The starting design is a 63-residue minibinder whose two helices and N-terminal loop lie across the strands of a C-type lysozyme inhibitor domain-containing protein from Legionella.

Target sequence: MKKAVFLVTLLLTSAVFAYTDYKLGGQYDCEGNEIGTGNVFKCTLTIKKTGETYASMAICDNGNAYTGTGIYDANTHFLSSGFINPKKLDETGIAMSHVKRDGSMESTWTYINKTTIARTRCIPHEKAK

Starting binder sequence: SVKFSPPVQKELDRLMEAYFDVLDAEDEVENSPDGSEDESKKLGKKAMSIMAQVQDVASEAAQ

In silico complex, binder last:
């Protein structure tokens, strides 16, 4: 009887969870243009909350990988991140990601010591299908 | 589009999970009353090592 009540409660809460606005976390399909060359790049981005911060890892179609740490402001829906490529330290930078109601993100980013801004758009993997 | 063979993707997924697990462990140490700065620092270095392994796998697979 308690297991049956738990099962019903879980089904109702699962429906509520599917209705979450401004979801941050999970996997994303991302596309942007490189600073300088303007070449299109694509990455798979994974974001997970790790304590008070968000950890991220991007793996890109050019073989580059980046990890980052971000602070999320739930009032503005902005994730502010620092990122690094451990094999290319001059590809260390910052990003501002605006989390939209549907869970997609629009990001502006740059490398340390650069004066131009690049843009990247990310769509949650479950919605990219 | 990002396309890796299934064995390569499985290895990348394993490394990503390990990376996040190390960060979760670091968070636990930092919130522990008995947590040591040396342990936290070692976990941070382990996270960096996993990041480097991900980069090696991704760059080799992209060639």
């Amino acid at each position: 009887m308690k297991k049956a009540v738990f099962l019903v409660t879980l089904l109702l809460t699962s429906a509520v969870f599917a209705y979450t606005d401004y979801k941050l976390g999970g996997q994303y399909d991302c596309e942007g243009n490189e600073i300088g060359t303007g070449n299109v790049f694509k990455c798979t981005l994974t974001i997970k909350k790790t304590g008070e911060t968000y950890a991220s890892m991007a793996i890109c179609d050019n073989g580059n990988a980046y990890t980052g740490t971000g602070i999320y402001d739930a009032n503005t829906h902005f994730l502010s991140s620092g990122f690094i490529n451990p094999k290319k330290l001059d590809e260390t930078g910052i990003a501002m990601s605006h989390v939209k109601r549907d869970g997609s993100m629009e990001s502006t980013w740059t490398y340390i010591n650069k004066t131009t801004i690049a843009r990247t758009r990310c769509i949650p993997h479950e919605k990219a299908k | 589009s990002v396309k890796f063979s299934p064995p390569v993707q499985k290895e990348l997924d394993r490394l990503m999970e390990a990376y996040f697990d190390v960060l979760d462990a670091e968070d636990e140490v930092e919130n522990s009353p008995d947590g040591s700065e040396d342990e936290s620092k070692k976990l941070g270095k382990k996270a960096m090592s996993i990041m480097a392994q991900v980069q090696d796998v991704a760059s080799e697979a992209a060639q």

All structures and changes in binding described here come from computation, not from measurement.

Binder residues Phe4, Leu12, Met16, Tyr19 and Val54 cover a hydrophobic patch formed by target Met57 and Ile59. On the binder's first helix, Phe20 rests against target Thr46, Lys48 and Ala55, and Asp24 forms a salt bridge with that lysine. On its second helix, Gln55 and Ser59 hydrogen-bond to the target backbone, and Asp56 pairs with target Lys87. Each variant is made from the incumbent, the best design so far, and compared with it.

What happens when p.Leu12Val and p.Ala62Tyr are made together?

Predicted affinity is lower, and the starting design remains the incumbent. Binder Leu12 sits against target Ile59, which the shorter valine hardly reaches. The tyrosine meets target Asp61 and Gly63 more fully than alanine did. Thinner cover on Ile59 may be the cost, but the two swaps cannot be judged separately.

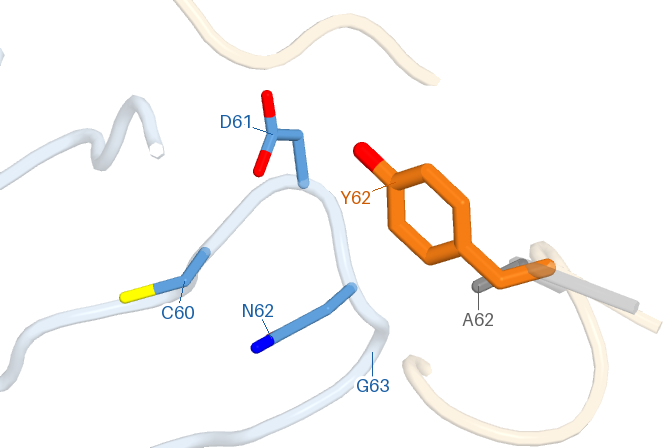
The p.Ala62Tyr swap is shown with the old side chain in gray, the new one in orange, and target Cys60, Asp61, Asn62 and Gly63 in blue. Here and below, any dashes link polar atoms that lie close in one sampled model; the description keeps to bonds found in a majority of the models.

How does the binder respond to p.Asp24Glu with p.Asp56Lys?

Predicted affinity is about the same, so neither swap is kept. Glutamate at binder position 24 preserves the salt bridge to target Lys48. Lysine at 56 gives up the bridge to target Lys87 and finds no lasting partner. That bridge therefore seems dispensable, unless the other swap masks its loss.

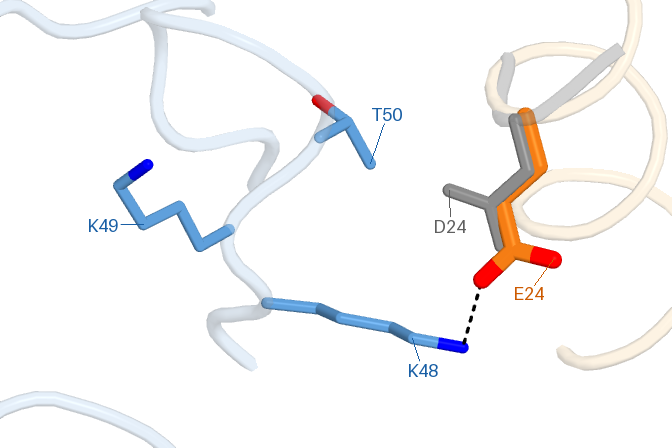
The p.Asp24Glu swap appears beside target Lys48, Lys49 and Thr50.

What does p.Ala58Ile do?

It lowers predicted affinity and is set aside. Isoleucine keeps alanine's contact with target Gly63 and also reaches Ile59, but binder Leu12 comes away from that same residue. Binder Met51 leaves target Pro86, and the backbone hydrogen bond from binder Ser59 to target Gly63 disappears. Isoleucine may be too bulky to fit here without disturbing its neighbors.

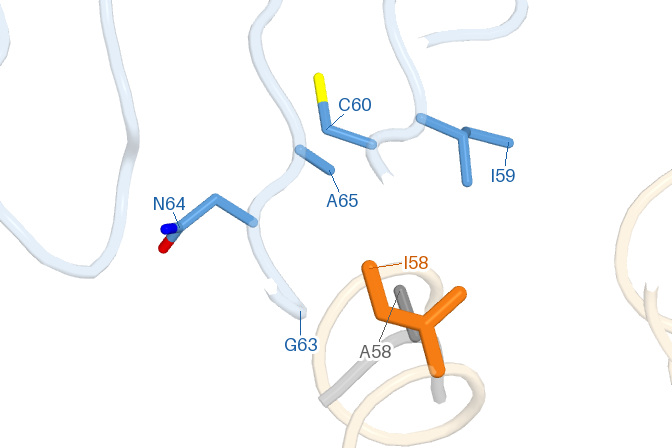
Target Ile59, Gly63, Asn64 and Ala65 are drawn around p.Ala58Ile.

What comes of removing a charge with p.Asp27Asn?

Predicted affinity hardly moves, and the incumbent stands. Binder Asp27 only grazes target Gly51, and asparagine does little more, brushing Thr50 and Gly51. At this edge of the interface, the charge appears to matter little.

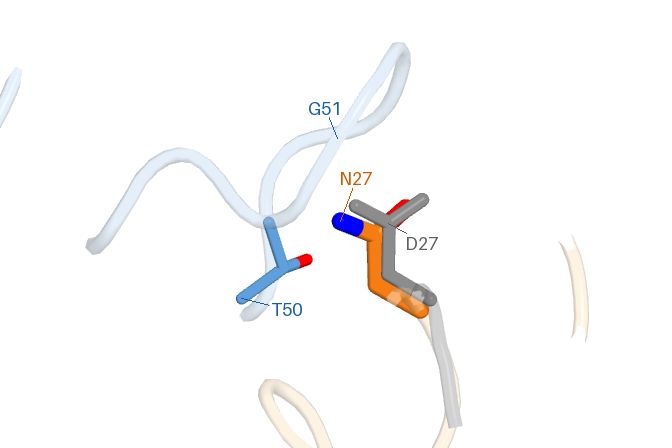
The p.Asp27Asn swap is shown with target Thr50 and Gly51.

How does p.Phe20Met compare?

It comes out about level in predicted affinity, so phenylalanine stays. Methionine still lies against target Thr46 and Lys48 but misses target Ala55. Elsewhere, gains such as binder Met48 meeting target Thr67 come with losses such as binder Val54 leaving target Met57. A long, flexible hydrophobic chain can apparently stand in for the ring.

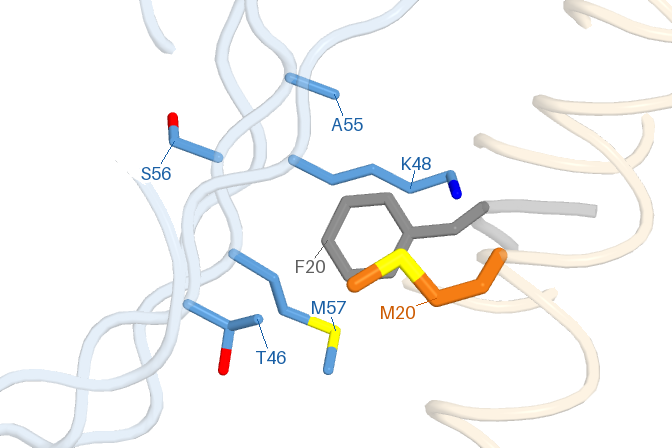
The p.Phe20Met swap is seen against target Thr46, Lys48, Ala55, Ser56 and Met57.

What follows from pairing p.Met16Thr with p.Ala58Val?

Predicted affinity is higher, and this variant becomes the incumbent. Binder Thr16 keeps contact with target Met57 but lets go of Thr46. Binder Val58 spreads over target Ile59, Gly63 and Asn64, where alanine met only Gly63. Target Thr67 gains packing from binder Met48 and a hydrogen bond from binder Tyr19, which previously just leaned on it.

As with isoleucine at 58, binder Met51 leaves target Pro86 and binder Ser59 loses its backbone bond, but this time Leu12 stays on target Ile59. Valine may fill the space without crowding, although the gain belongs to the pair and cannot be assigned to either swap.

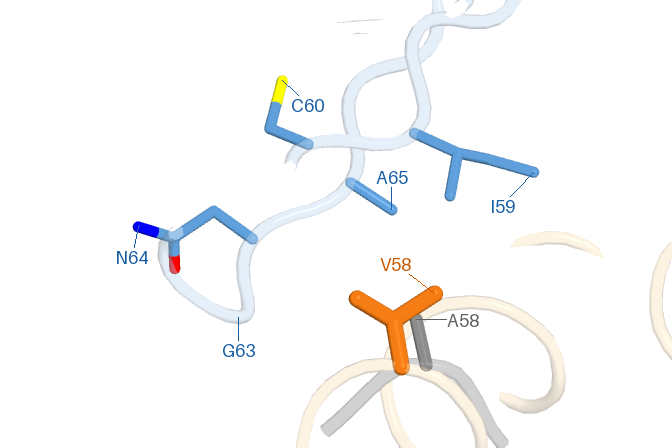
The p.Ala58Val swap is drawn with target Ile59, Gly63, Asn64 and Ala65.

What is the effect of p.Phe4Leu in the N-terminal loop?

The variant has lower predicted affinity and is dropped. Binder Phe4 presses on target Ile59, whereas leucine only skims it, and nearby binder Val2 loses target Lys42. The ring probably both covers the hydrophobic patch and helps seat the loop.

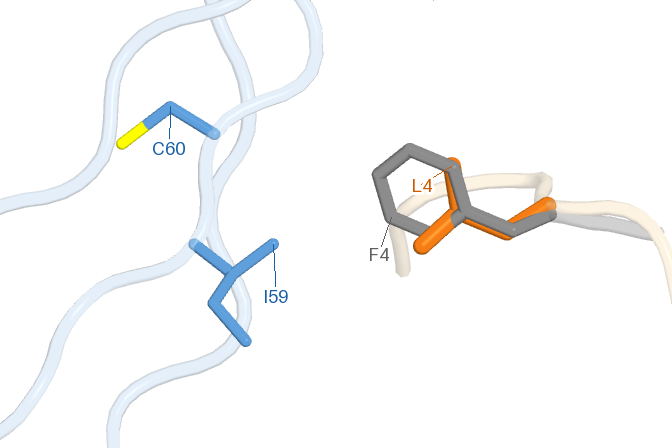
Target Ile59 and Cys60 accompany p.Phe4Leu.

How does the design fare with p.Gln55Ala?

Predicted affinity rises, and the swap is carried forward. In the incumbent, binder Gln55 hydrogen-bonds to target Asn85 and to the backbone of Gly63 and Ala65. Alanine surrenders these bonds and settles against target Pro86 and Lys87, while binder Val58 gains target Ala65 and binder Ser59 gains target Lys87. A smaller side chain plausibly lets the helix sit closer. Burying an amide also costs its bonds to water, so glutamine's hydrogen bonds may have brought little net benefit.

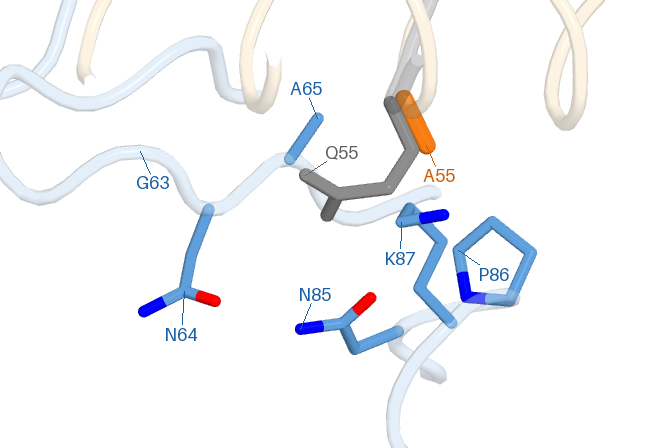
The p.Gln55Ala swap is shown among target Gly63, Asn64, Ala65, Asn85, Pro86 and Lys87.

What happens when p.Tyr19Phe takes away a hydroxyl group?

The result is higher predicted affinity and a new incumbent. The ring stays on target Met57 while the hydrogen bond to target Thr67 goes, and binder Phe20 now reaches Met57 as well. This suggests that nonpolar packing around the methionine is worth more than the hydroxyl's bond.

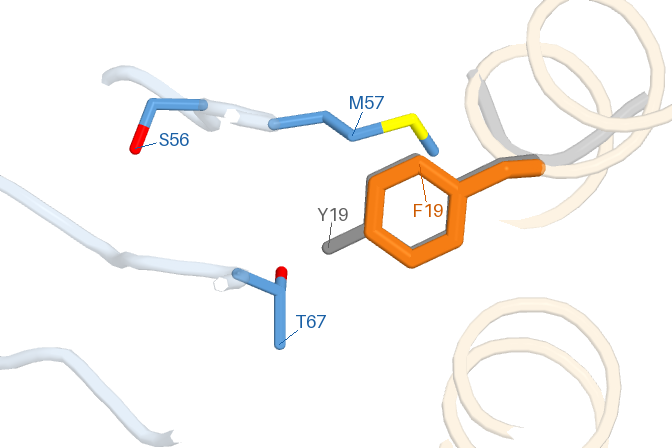
The p.Tyr19Phe swap appears with target Ser56, Met57 and Thr67.

What does p.Ser1Glu do at the tip of the chain?

It leaves predicted affinity essentially unchanged and is not kept. Serine has only glancing contact with target Asp29 and His125. Glutamate adds an equally faint touch on target Lys42 without forming a salt bridge, perhaps because a chain end is too mobile to hold one.

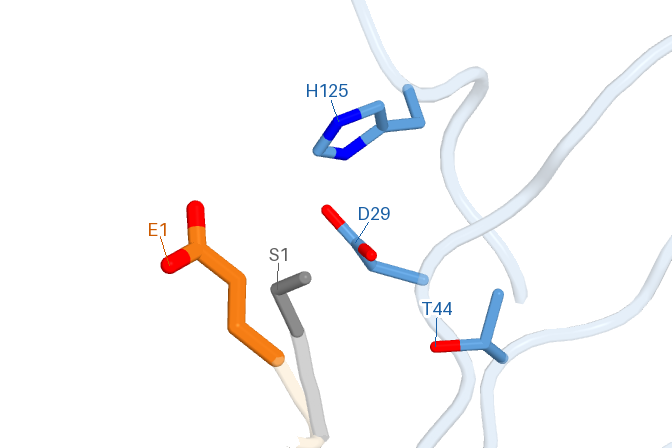
Target Asp29, Thr44 and His125 are drawn near p.Ser1Glu.

Where does p.Phe20Ile leave the design?

Predicted affinity falls, so Phe20 is retained. In the incumbent, the ring spans target Thr46, Lys48, Ala55, Ser56 and Met57, and isoleucine holds on to Lys48 alone. Binder Met51 also loses target Ala65, Tyr66 and Pro86, and new contacts from binder Asp27 to target Thr50 and Gly51 do not make up the difference. Since methionine is tolerated in the starting design, this position seems to need reach more than aromaticity.

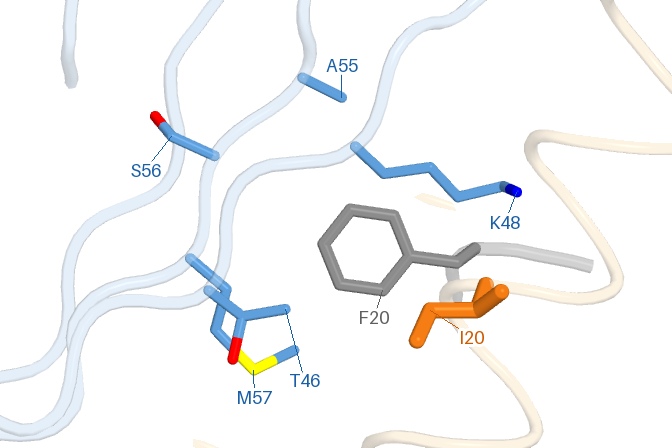
The p.Phe20Ile swap is shown with target Thr46, Lys48, Ala55, Ser56 and Met57.

What about p.Ser59Ala?

Predicted affinity stays much the same, and serine remains. Either side chain rests against target Lys87, so the hydroxyl appears to add little.

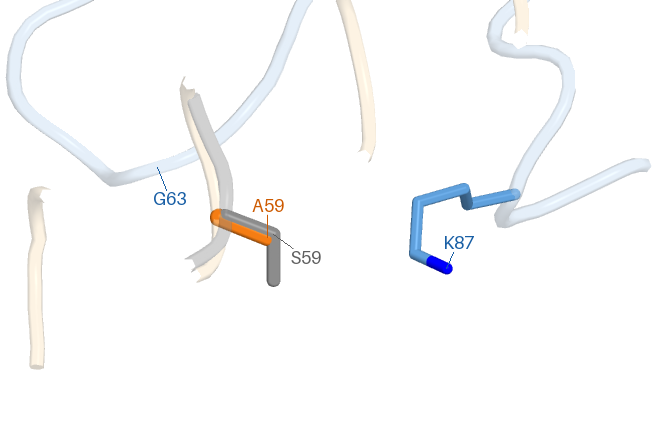
The p.Ser59Ala swap sits beside target Gly63 and Lys87.

How do p.Ala55Gly and p.Ser59Glu work out together?

There is no clear change in predicted affinity, and the incumbent holds. Glycine loses alanine's packing against target Pro86 and Lys87, and binder Val58 slips off target Ala65. Meanwhile, binder Glu59 turns a simple contact with target Lys87 into a salt bridge. A loss and a gain may cancel, or both may be small.

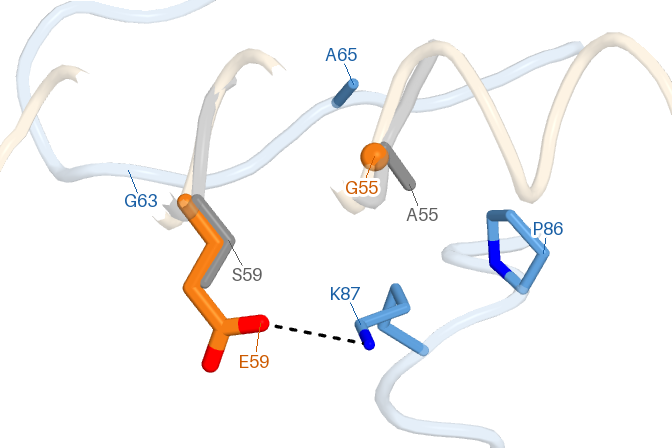
Both p.Ala55Gly and p.Ser59Glu are drawn with target Gly63, Ala65, Pro86 and Lys87.

What results from combining p.Met51His and p.Val58Tyr?

Predicted affinity is far lower, and both swaps are discarded. In the incumbent, binder Met51 stretches over target Met57, Ala65, Tyr66, Thr67 and Pro86. Histidine hydrogen-bonds to Thr67 and the Ala65 backbone and reaches target Ile84, but abandons Met57. Binder Tyr58 bonds to the backbone of target Cys60 and Gly63, yet loses valine's contacts with Ile59, Asn64 and Ala65. Each swap trades cover on the hydrophobic patch for polar bonds, a likely reason for the drop, though their shares are unknown.

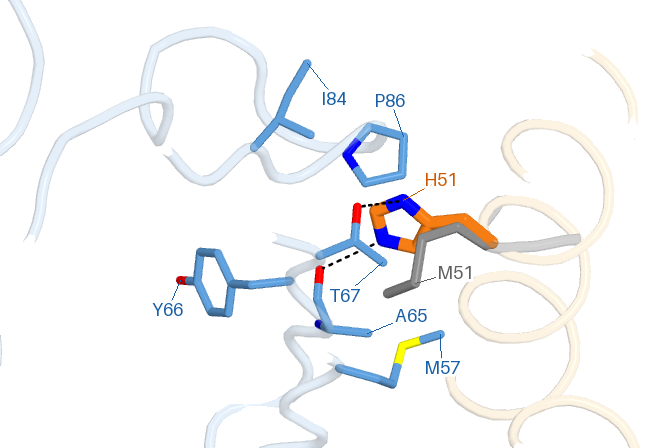
The p.Met51His swap is shown among target Met57, Ala65, Tyr66, Thr67, Ile84 and Pro86.

How does a variant with p.Ala55Leu and p.Asp56Ser compare?

Its predicted affinity is lower, and it is not adopted. Leucine adds contacts with target Asn64 and Ala65, but binder Val58 loses those very residues, and binder Ser59 parts from target Lys87. Serine at 56 also forfeits the salt bridge to Lys87. Because losing that bridge is tolerated in an earlier pair, bulk at binder position 55 is the likelier cause, though this variant does not isolate it.

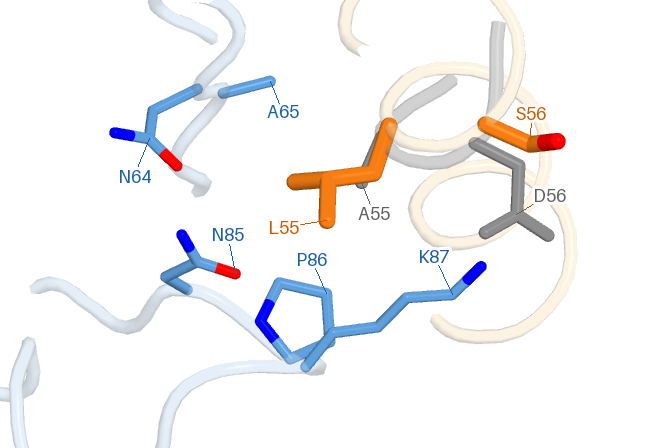
Target Asn64, Ala65, Asn85, Pro86 and Lys87 appear with p.Ala55Leu and p.Asp56Ser.

What happens when p.Leu23Arg introduces a positive charge?

Predicted affinity is about even with the incumbent's, so leucine stays. Binder Leu23 scarcely meets target Thr50 and Ala55. Arginine lies more firmly on target Ala55, and binder Asp27 picks up target Thr50 and a hydrogen bond to the Gly51 backbone. The contacts do not explain why these additions bring no gain.

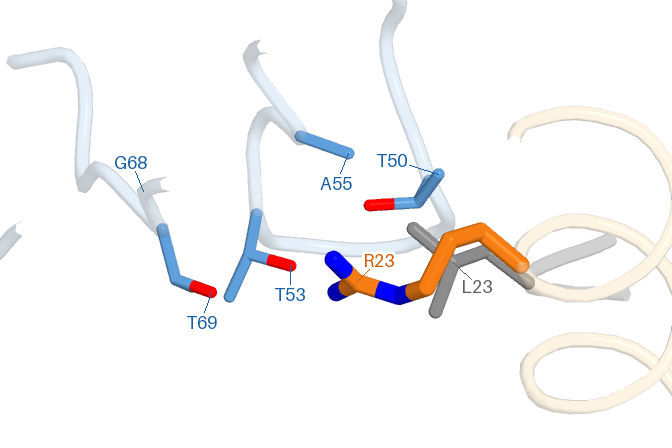
The p.Leu23Arg swap is drawn with target Thr50, Thr53, Ala55, Gly68 and Thr69.

What is the effect of p.Ala52Val?

Predicted affinity holds steady, and the swap is not taken up. Valine makes fuller contact with target Pro86, which alanine only brushes, but extra packing on this loop residue seems to count for little.

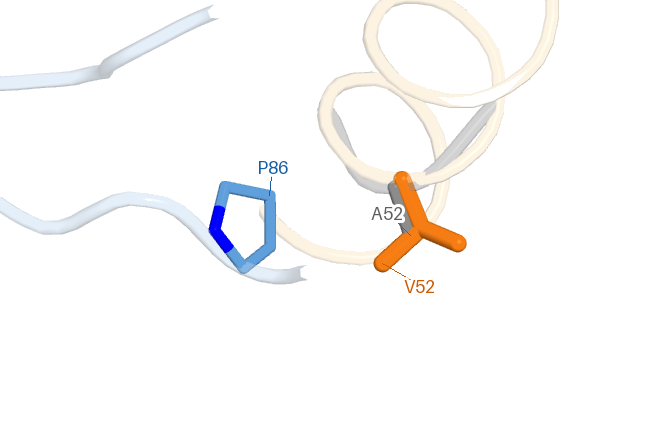
The p.Ala52Val swap is shown next to target Pro86.

Which design comes out best overall?

It is the one carrying p.Met16Thr, p.Tyr19Phe, p.Gln55Ala and p.Ala58Val. Its predicted affinity is far higher than that of the starting design, and its interface is modelled with confidence.

Final binder sequence: SVKFSPPVQKELDRLTEAFFDVLDAEDEVENSPDGSEDESKKLGKKAMSIMAQVADVVSEAAQ

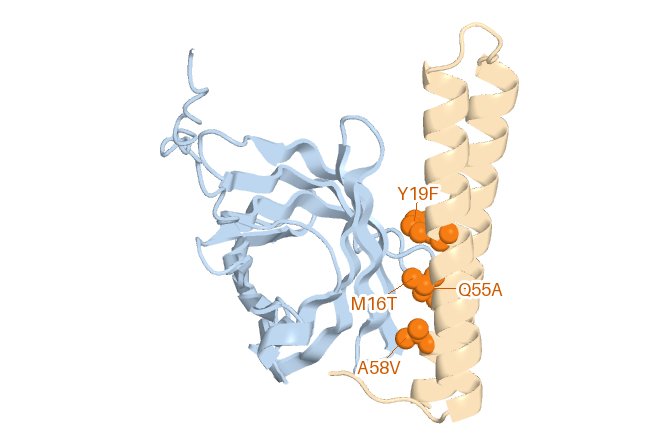
The final complex is shown with the target in pale blue, the binder in pale orange, and the side chains that differ from the start as orange spheres.

What does this target want from a binder?

The predictions favor close nonpolar cover over target Met57 and Ile59. Binder Phe4, Leu12, Val54 and Val58 surround Ile59, while binder Thr16, Phe19, Phe20, Met51 and Val54 meet Met57. Within the binder, position 4 does better with phenylalanine than leucine, 19 with a ring lacking the hydroxyl, and 20 with the reach of phenylalanine or methionine. Where the second helix approaches the target's loops, compact side chains are favored: alanine at 55 and valine at 58, the latter introduced only alongside Thr16.

Around the rim, binder Asp24 and Asp56 pair with target Lys48 and Lys87, though the latter bridge looks optional, and binder positions 1, 23, 27, 52 and 59 tolerate the swaps tried. The predictions argue against shortening the side chains that reach target Ile59, putting a short branched residue at binder position 20, adding bulk at 55 or 58, and gaining hydrogen bonds at the expense of the central hydrophobic packing.